# Nanobody replacements against an MmcQ/YjbR family protein

The target was an MmcQ/YjbR family DNA-binding protein from Rikenellaceae.

Target sequence: MDILDLREYVLSLPRAEETTPFDDATIVYKIAGKWFMVVDVEDLSHIVIHHPVERGIALRDEWREIVPAWHFNKRYWSSVRLDGDLPEAVVRELIRESYIFTIRHNVTPKARREELLRGAEIVAN

Starting nanobody, numbered sequentially along the chain: QVQLVESGGGLVQVGGSLRLSCVVSGSVSRIILMGWYRQAPGKRREMVADILSNGLTFYAGSVKGRFTISRDNAKKTSYLQMNNVKPEDTGVYYCRLLSGSEYWGQGTQVTVSS

In silico complex, binder last:
Amino acid sequence: MDILDLREYVLSLPRAEETTPFDDATIVYKIAGKWFMVVDVEDLSHIVIHHPVERGIALRDEWREIVPAWHFNKRYWSSVRLDGDLPEAVVRELIRESYIFTIRHNVTPKARREELLRGAEIVAN
Amino acid sequence: QVQLVESGGGLVQVGGSLRLSCVVSGSVSRIILMGWYRQAPGKRREMVADILSNGLTFYAGSVKGRFTISRDNAKKTSYLQMNNVKPEDTGVYYCRLLSGSEYWGQGTQVTVSS
């Protein structure tokens, strides 16, 4: 699975921002200042994504490539391996789900959240 | 305080070559990404090429195989080698930097003449 194609996809999401908030090799993708995907430039074999608790349980049960994210709240964050058998289409959908979940769960105020969700539906269609 | 200074822009004939440079001055954190974007009149600014601190490169499909990005970490400099240029490569080229924050240069004009 090609990290170059995934980066292009992430940056196609409306108002997604690519940031380096730390003094290390961590890239954090944000929507309205809220984290939805994390990449370590020194280990491109996996990405970290955001999800509802129940979705994370289901994903880890279904896919051996999906495990709790170390150094994150494991209830809401999973590490997704890119060097296994996980289809690229699944990974793209998980990135989109992470982006949408982050808007719905973390973005305030409500009016801002609704604006962003309308933009995301346009791209999804 | 932090400044990105582009150079090397100008007039180039179709099929020719040009090399852009971006020098970072001032105190910055570790430079994770250096890149080049471009904007033609009436169009949106678009990514051209990016290079990560580990040497991994990304290219827009329209420049792949013709342009090469590189970086010299000791000099805090990125280079864009533009080969086999086309009229559609005309525009203002902006240097971009990710280093704790996002920084942009003021831009350098590239004009491809037939």
């Amino acid at each position: 699975m090609d990290i170059l194609d995934l980066r292009e996809y992430v940056l196609s999401l409306p108002r997604a921002e690519e940031t380096t908030p730390f003094d290390d090799a961590t890239i954090v993708y944000k929507i309205a200042g809220k984290w939805f995907m994390v990449v370590d430039v020194e280990d491109l074999s996996h990405i970290v994504i955001h999800h509802p608790v129940e979705r994370g349980i289901a994903l880890r049960d279904e896919w051996r490539e999906i495990v709790p994210a170390w150094h994150f709240n494991k209830r809401y964050w999973s590490s997704v391996r890119l060097d296994g058998d996980l289809p690229e289409a699944v990974v793209r959908e998980l990135i989109r789900e992470s982006y949408i979940f982050t808007i719905r769960h973390n973005v305030t105020p409500k009016a801002r959240r609704e604006e962003l969700l309308r933009g995301a539906e346009i791209v999804a269609n | 305080q932090v400044q990105l200074v582009e150079s090397g822009g100008g007039l180039v004939q179709v099929g020719g070559s040009l090399r852009l440079s971006c020098v970072v001055s001032g105190s910055v954190s570790r430079i994770i990404l250096m890149g080049w974007y471009r904007q033609a009149p009436g169009k949106r600014r678009e990514m051209v090429a990016d290079i990560l601190s580990n040497g991994l490169t990304f290219y827009a499909g329209s420049v792949k195989g013709r342009f090469t990005i590189s970086r010299d970490n000791a000099k805090k400099t990125s280079y864009l080698q533009m080969n086999n240029v086309k009229p559609e490569d005309t525009g203002v080229y902006y240097c971009r930097l990710l280093s704790g924050s996002e920084y942009w240069g003021q831009g350098t004009q590239v004009t491809v003449s037939s």

Every structure and binding change described here came from computational prediction, not from measurement.

## Step 1: I32H + F58A

Predicted affinity fell with I32H + F58A, so the starting design remained the parent, the best design so far. Binder I32, in CDR1, had packed against target T20 and I27, while binder F58, in CDR2, had covered L4 and R7 on a target helix. A polar ring and a methyl group may have been poor substitutes for these hydrophobic side chains, but the variant could not be placed reliably.

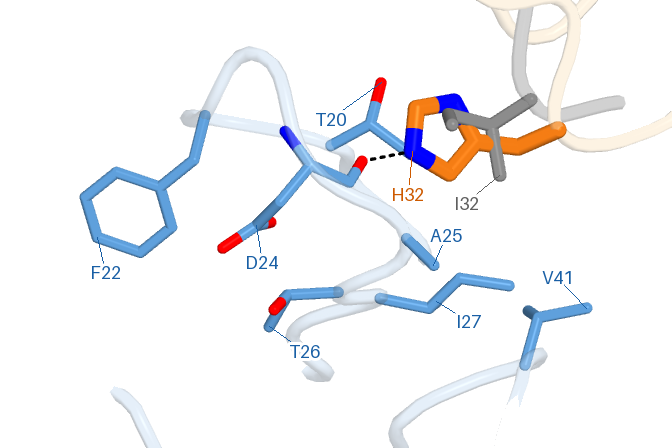
I32H near target T20, A25 and I27, with the old side chain gray, the new one orange and target residues blue. Here and below, any dashes link polar atoms that lie close in one sampled model; the description keeps to bonds found in a majority of the models.

## Step 2: L33I

L33I was predicted to be advantageous and became the parent. Leucine at this CDR1 position had only grazed target R7 and E18, whereas isoleucine packed against E18. The two side chains are equal in size, so moving the branch closer to the backbone probably improved the fit.

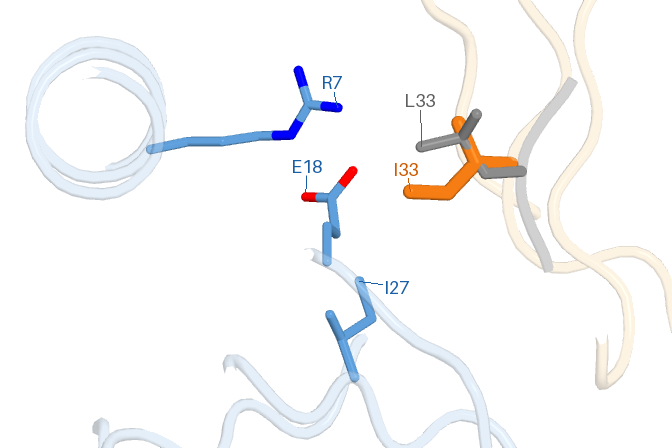
L33I beside target R7, E18 and I27.

## Step 3: R30H + I32T + N54F

With R30H + I32T + N54F, predicted affinity fell sharply and the parent stayed. Binder R30 had formed a salt bridge with target E42, I32 had packed on target T20, A25 and I27, and binder N54 had hydrogen-bonded to the backbone of target V41. Histidine is shorter than arginine and usually neutral, threonine is more polar than isoleucine, and phenylalanine's ring lacks an amide. Any of these could explain why no dependable complex emerged.

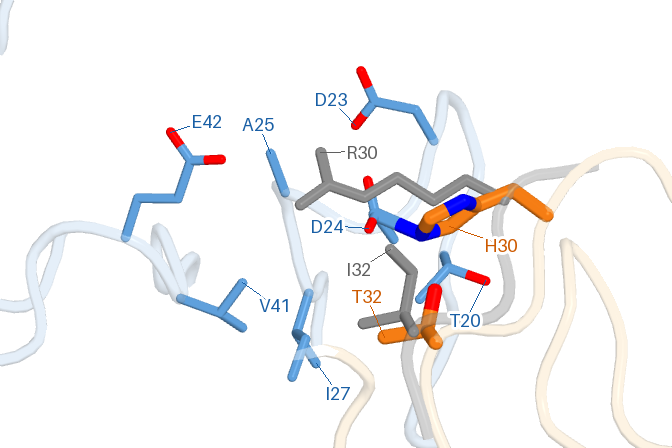
I32T and R30H near target T20, I27 and E42.

## Step 4: I32L + L52Y + S53L

The combination I32L + L52Y + S53L was predicted to be severely damaging and was dropped. It reshaped binder residue 32 and enlarged two CDR2 residues facing target V41, where L52 had packed and S53 had made only glancing contact. Crowding was possible, but the binding geometry was too uncertain to show it.

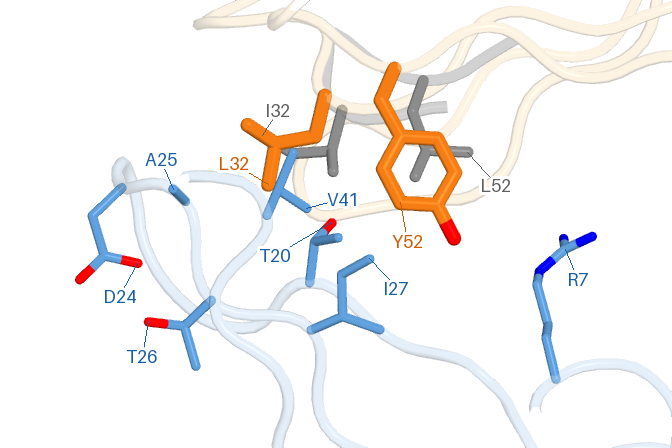
I32L and L52Y near target T20, I27 and V41.

## Step 5: S53D

S53D lowered predicted affinity and was not kept. Aspartate, like serine, merely brushed target V41, and binder D50 gained packing against target R7. These contacts did not explain the decline, although a negative charge may have been unwelcome near the acidic target residue E42.

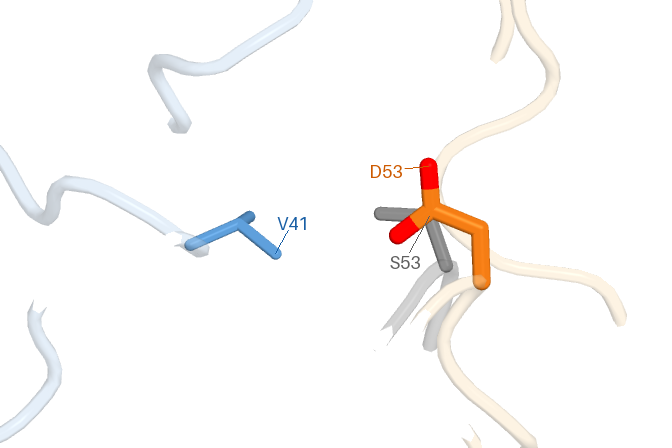
S53D beside target V41.

## Step 6: F58Q

F58Q was predicted to be tolerated, with essentially no change, so the parent stood. In place of the ring's packing on target L4 and R7, glutamine hydrogen-bonded to the L4 backbone and to R7. Elsewhere, binder I33 lost its packing on target E18, and binder G100 lost a backbone-to-backbone hydrogen bond with target T20. Gains and losses apparently balanced.

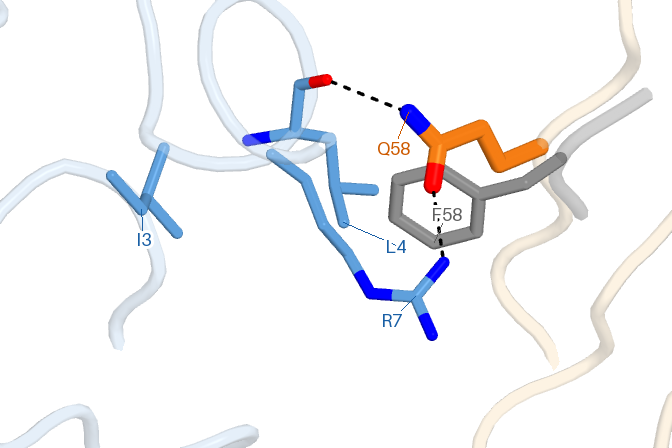
F58Q beside target I3, L4 and R7.

## Step 7: R96K + G100N

A steep fall in predicted affinity followed R96K + G100N, and both CDR3 replacements were discarded. In the parent, binder R96 had scarcely reached target E18, while the backbone of G100 had hydrogen-bonded to target T20. Disturbing that backbone pairing was one possible cause, but without a trustworthy pose neither replacement could be singled out.

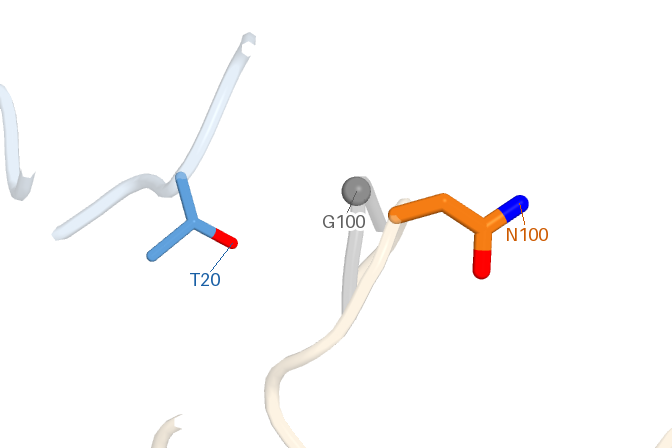
G100N beside target T20.

## Step 8: I32V + F58Y

Predicted affinity fell for I32V + F58Y, leaving the parent in place. The smaller valine held target T20 and I27 but no longer reached A25, and tyrosine held target L4 but not R7. Binder R30 gained packing on target D24, while binder I33 lost its packing on target E18. Thinner packing across several sites may have added up to the decline.

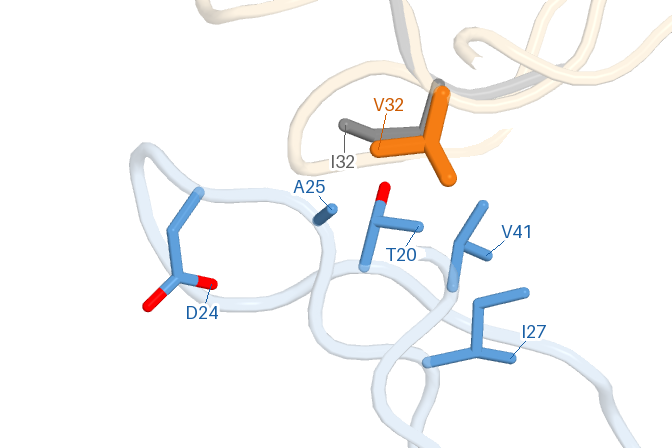
I32V near target T20, A25 and I27.

## Step 9: I32T + D50Q + R96N

I32T + D50Q + R96N was predicted to be highly damaging, and the parent was retained. Binder D50, in CDR2, had made a salt bridge with target R7, which neutral glutamine could not reproduce. The variant also made binder position 32 more polar and removed the positive charge near target E18. Its placement was unreliable, so the relative costs stayed unknown.

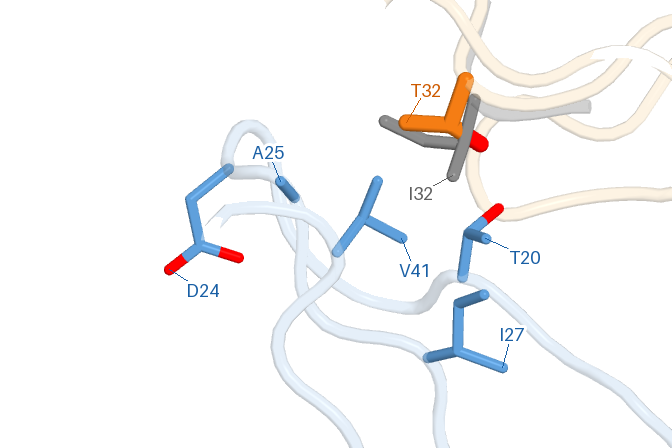
I32T near target T20, A25 and I27, with the variant overlaid on the parent's pose.

## Step 10: D50G + L98K

D50G + L98K brought a large fall in predicted affinity and was set aside. Glycine removed the binder's acidic partner for target R7. Lysine put a charge in CDR3 where L98 had packed against target E18 and T20. Although lysine might in principle pair with E18, no credible arrangement was found, and both lost features could have mattered.

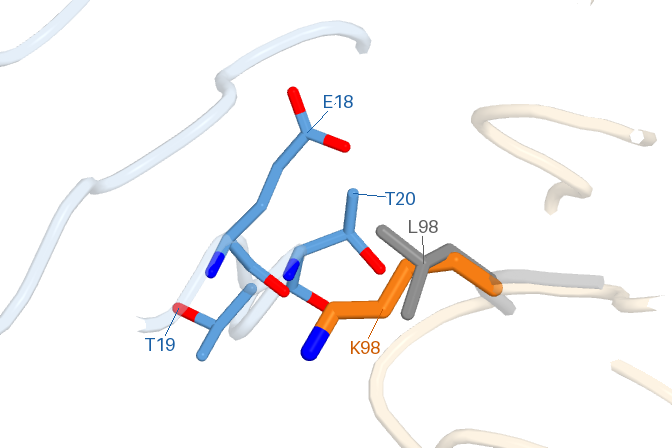
L98K near target E18, T19 and T20, with the variant overlaid on the parent's pose.

## Step 11: I32F + L98F + S99E

Predicted affinity dropped heavily with I32F + L98F + S99E, and the parent was unchanged. Binder I32 and L98 had both packed on target T20, which binder S99 had only skimmed. Two aromatic rings may have overfilled that space, and glutamate added negative charge near an acidic target loop. The pose was too doubtful to confirm either idea.

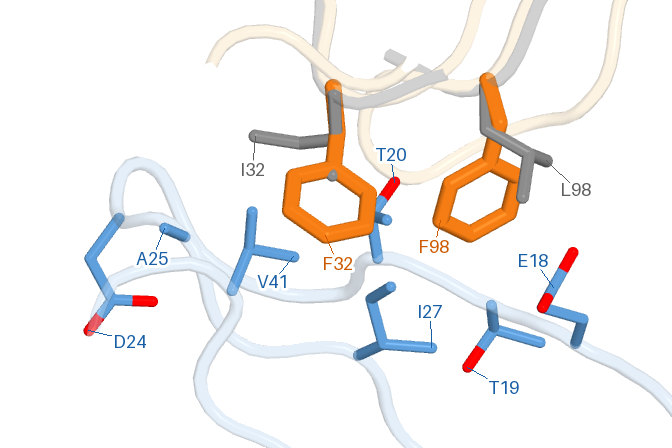
I32F and L98F near target E18, T20 and I27, with the variant overlaid on the parent's pose.

## Step 12: D50L + F58Y + L98V

The replacements D50L + F58Y + L98V were predicted to be strongly damaging and were not adopted. Binder D50 and F58 had both engaged target R7, and L98 had rested on target E18 and T20. No convincing complex was obtained. Every variant that removed D50 fared this badly, suggesting that its salt bridge mattered, though it was never replaced alone.

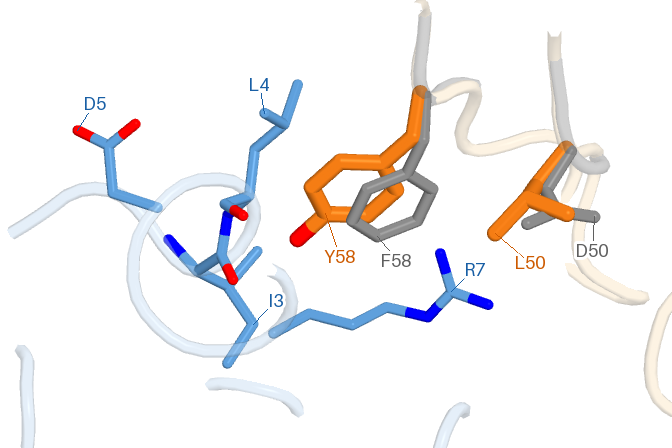
F58Y and D50L near target L4 and R7, with the variant overlaid on the parent's pose.

## Step 13: N54H

N54H alone made predicted affinity fall sharply, so asparagine stayed. Binder N54 had both packed on target V41 and hydrogen-bonded to its backbone. Histidine can also form hydrogen bonds, but its larger ring probably could not match the amide's geometry, and the variant had no well-defined pose. Phenylalanine here had also been part of a large decline in step 3.

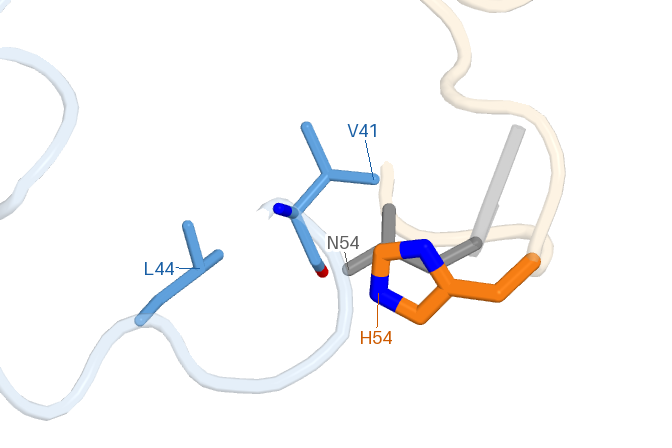
N54H beside target V41 and L44.

## Step 14: L52F

Predicted affinity held about level with L52F, and the parent was kept. Leucine had packed on target V41, whereas phenylalanine also reached target R7 and I27. There appeared to be room for a ring, although the wider contact brought no clear benefit in this setting.

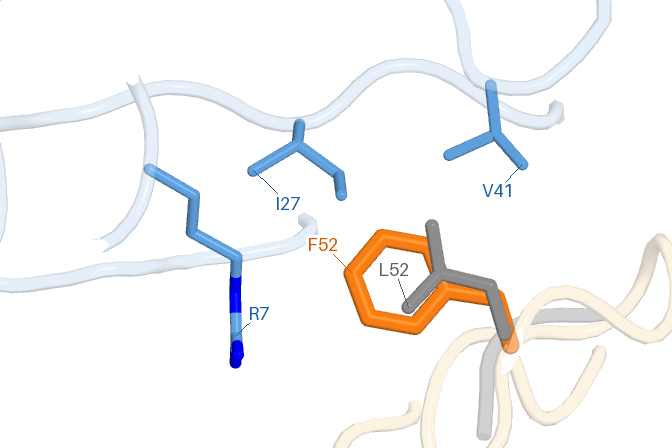
L52F among target R7, I27 and V41.

## Step 15: I32V + G100M

Predicted affinity rose with I32V + G100M, which became the parent. Valine again kept target T20 and I27 and gave up A25. Methionine traded glycine's backbone hydrogen bonds to target T20 for packing along target P21, F22 and D23. Binder R30 added a backbone hydrogen bond to target D23 and packing on D24, and binder L98 reached target T19. Broader coverage of this loop plausibly drove the gain, though neither replacement was tested alone.

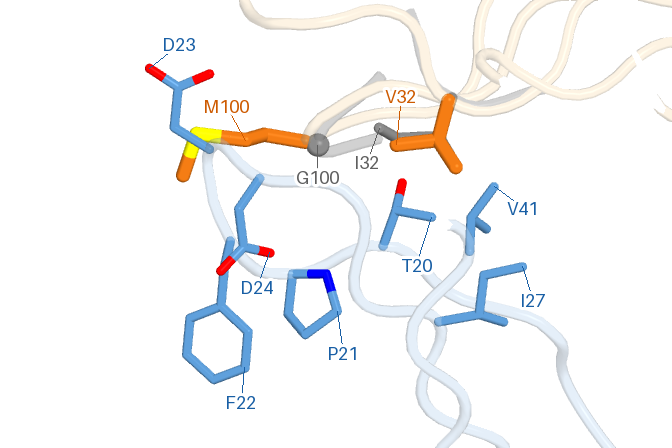
I32V and G100M near target T20, P21, F22, D23 and I27.

## Step 16: S29G + S53Y + F58Q

S29G + S53Y + F58Q was predicted to be advantageous, and all three were carried forward. Binder position 29 stayed at the fringe of target D23, and position 53 at the fringe of target V41 and E42. Glutamine hydrogen-bonded to target R7 and the L4 backbone, this time also packing on L4. That was the clearest contact change, but F58Q alone had been neutral in step 6, so its companions or the newer parent probably contributed.

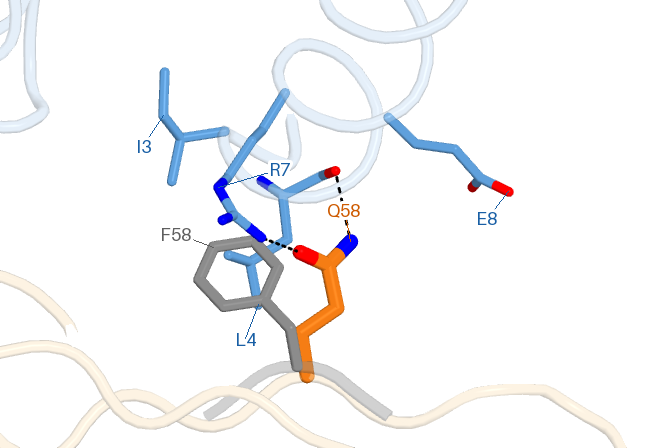
F58Q beside target I3, L4, R7 and E8.

## Step 17: Y53M + L98V + S99R

Y53M + L98V + S99R sent predicted affinity far down and was rejected. Methionine gained packing on target A25, but the shorter valine lost target E18, and arginine lost the backbone hydrogen bond that binder S99 had made to target T20. Binder R30 lost its salt bridge with target E42, and binder M100 shifted from target F22 and D23 to P21. These losses apparently outweighed a salt bridge from binder R96 to target E18 and packing of binder I33 on target I27.

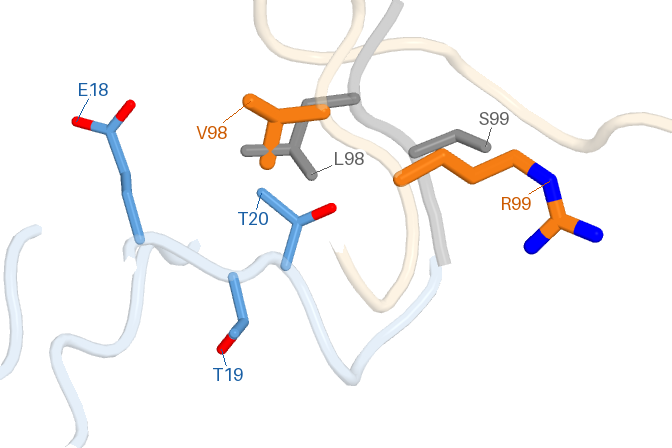
L98V and S99R near target E18, T19 and T20.

## Step 18: L52F + S101G

With L52F + S101G, predicted affinity rose, and both were kept. Phenylalanine extended leucine's contact with target V41 to L4, R7 and I27. Serine at binder position 101 had made no steady contact, and glycine only grazed target T20. However, binder M100 gained backbone hydrogen bonds to T20 and binder R96 bridged to target E18, while binder L98 lost target T19. Glycine's flexibility may have let CDR3 settle, since L52F alone had been neutral in an earlier parent.

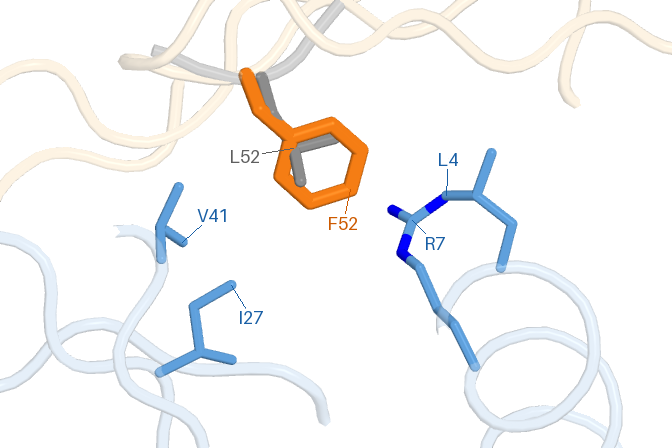
L52F among target L4, R7, I27 and V41.

## The resulting design

The step 18 design was the best overall, with a confidently modelled interface and predicted affinity far above the start. It carried S29G + I32V + L33I + L52F + S53Y + F58Q + G100M + S101G.

Final sequence: QVQLVESGGGLVQVGGSLRLSCVVSGSVGRIVIMGWYRQAPGKRREMVADIFYNGLTQYAGSVKGRFTISRDNAKKTSYLQMNNVKPEDTGVYYCRLLSMGEYWGQGTQVTVSS

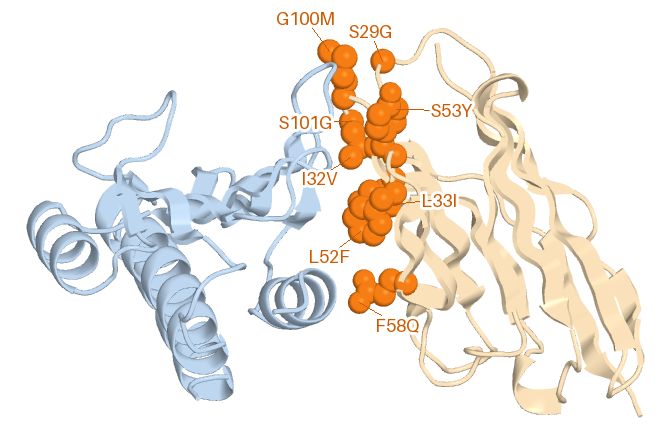
The whole final complex, with the target pale blue, the binder pale orange and side chains that differ from the start as orange spheres.

## What this target wants from a binder

The predictions favored charged partners for three target residues: binder D50 for R7, binder R30 for E42 and binder R96 for E18. Between them, they favored compact branched side chains at binder positions 32 and 33, against target T20 and I27, and accommodated phenylalanine at 52 across target L4, R7, I27 and V41.

In CDR2, the preferred arrangement had asparagine at 54 bonding to the target V41 backbone, leucine at 56 on target L4, and glutamine at 58 bonding to the same helix. In CDR3, it had leucine at 98 on target E18 and T20, the backbones of 99 and 100 bonding to T20, and methionine at 100 lying along target F22 and D23, followed by a flexible glycine.

The clearest things to avoid were histidine at binder position 54 and aspartate at 53, each predicted to be damaging alone. Removing D50, replacing L98, or putting polar or aromatic side chains at 32 also accompanied lower predicted affinity, but only in combinations, so those cautions were less certain.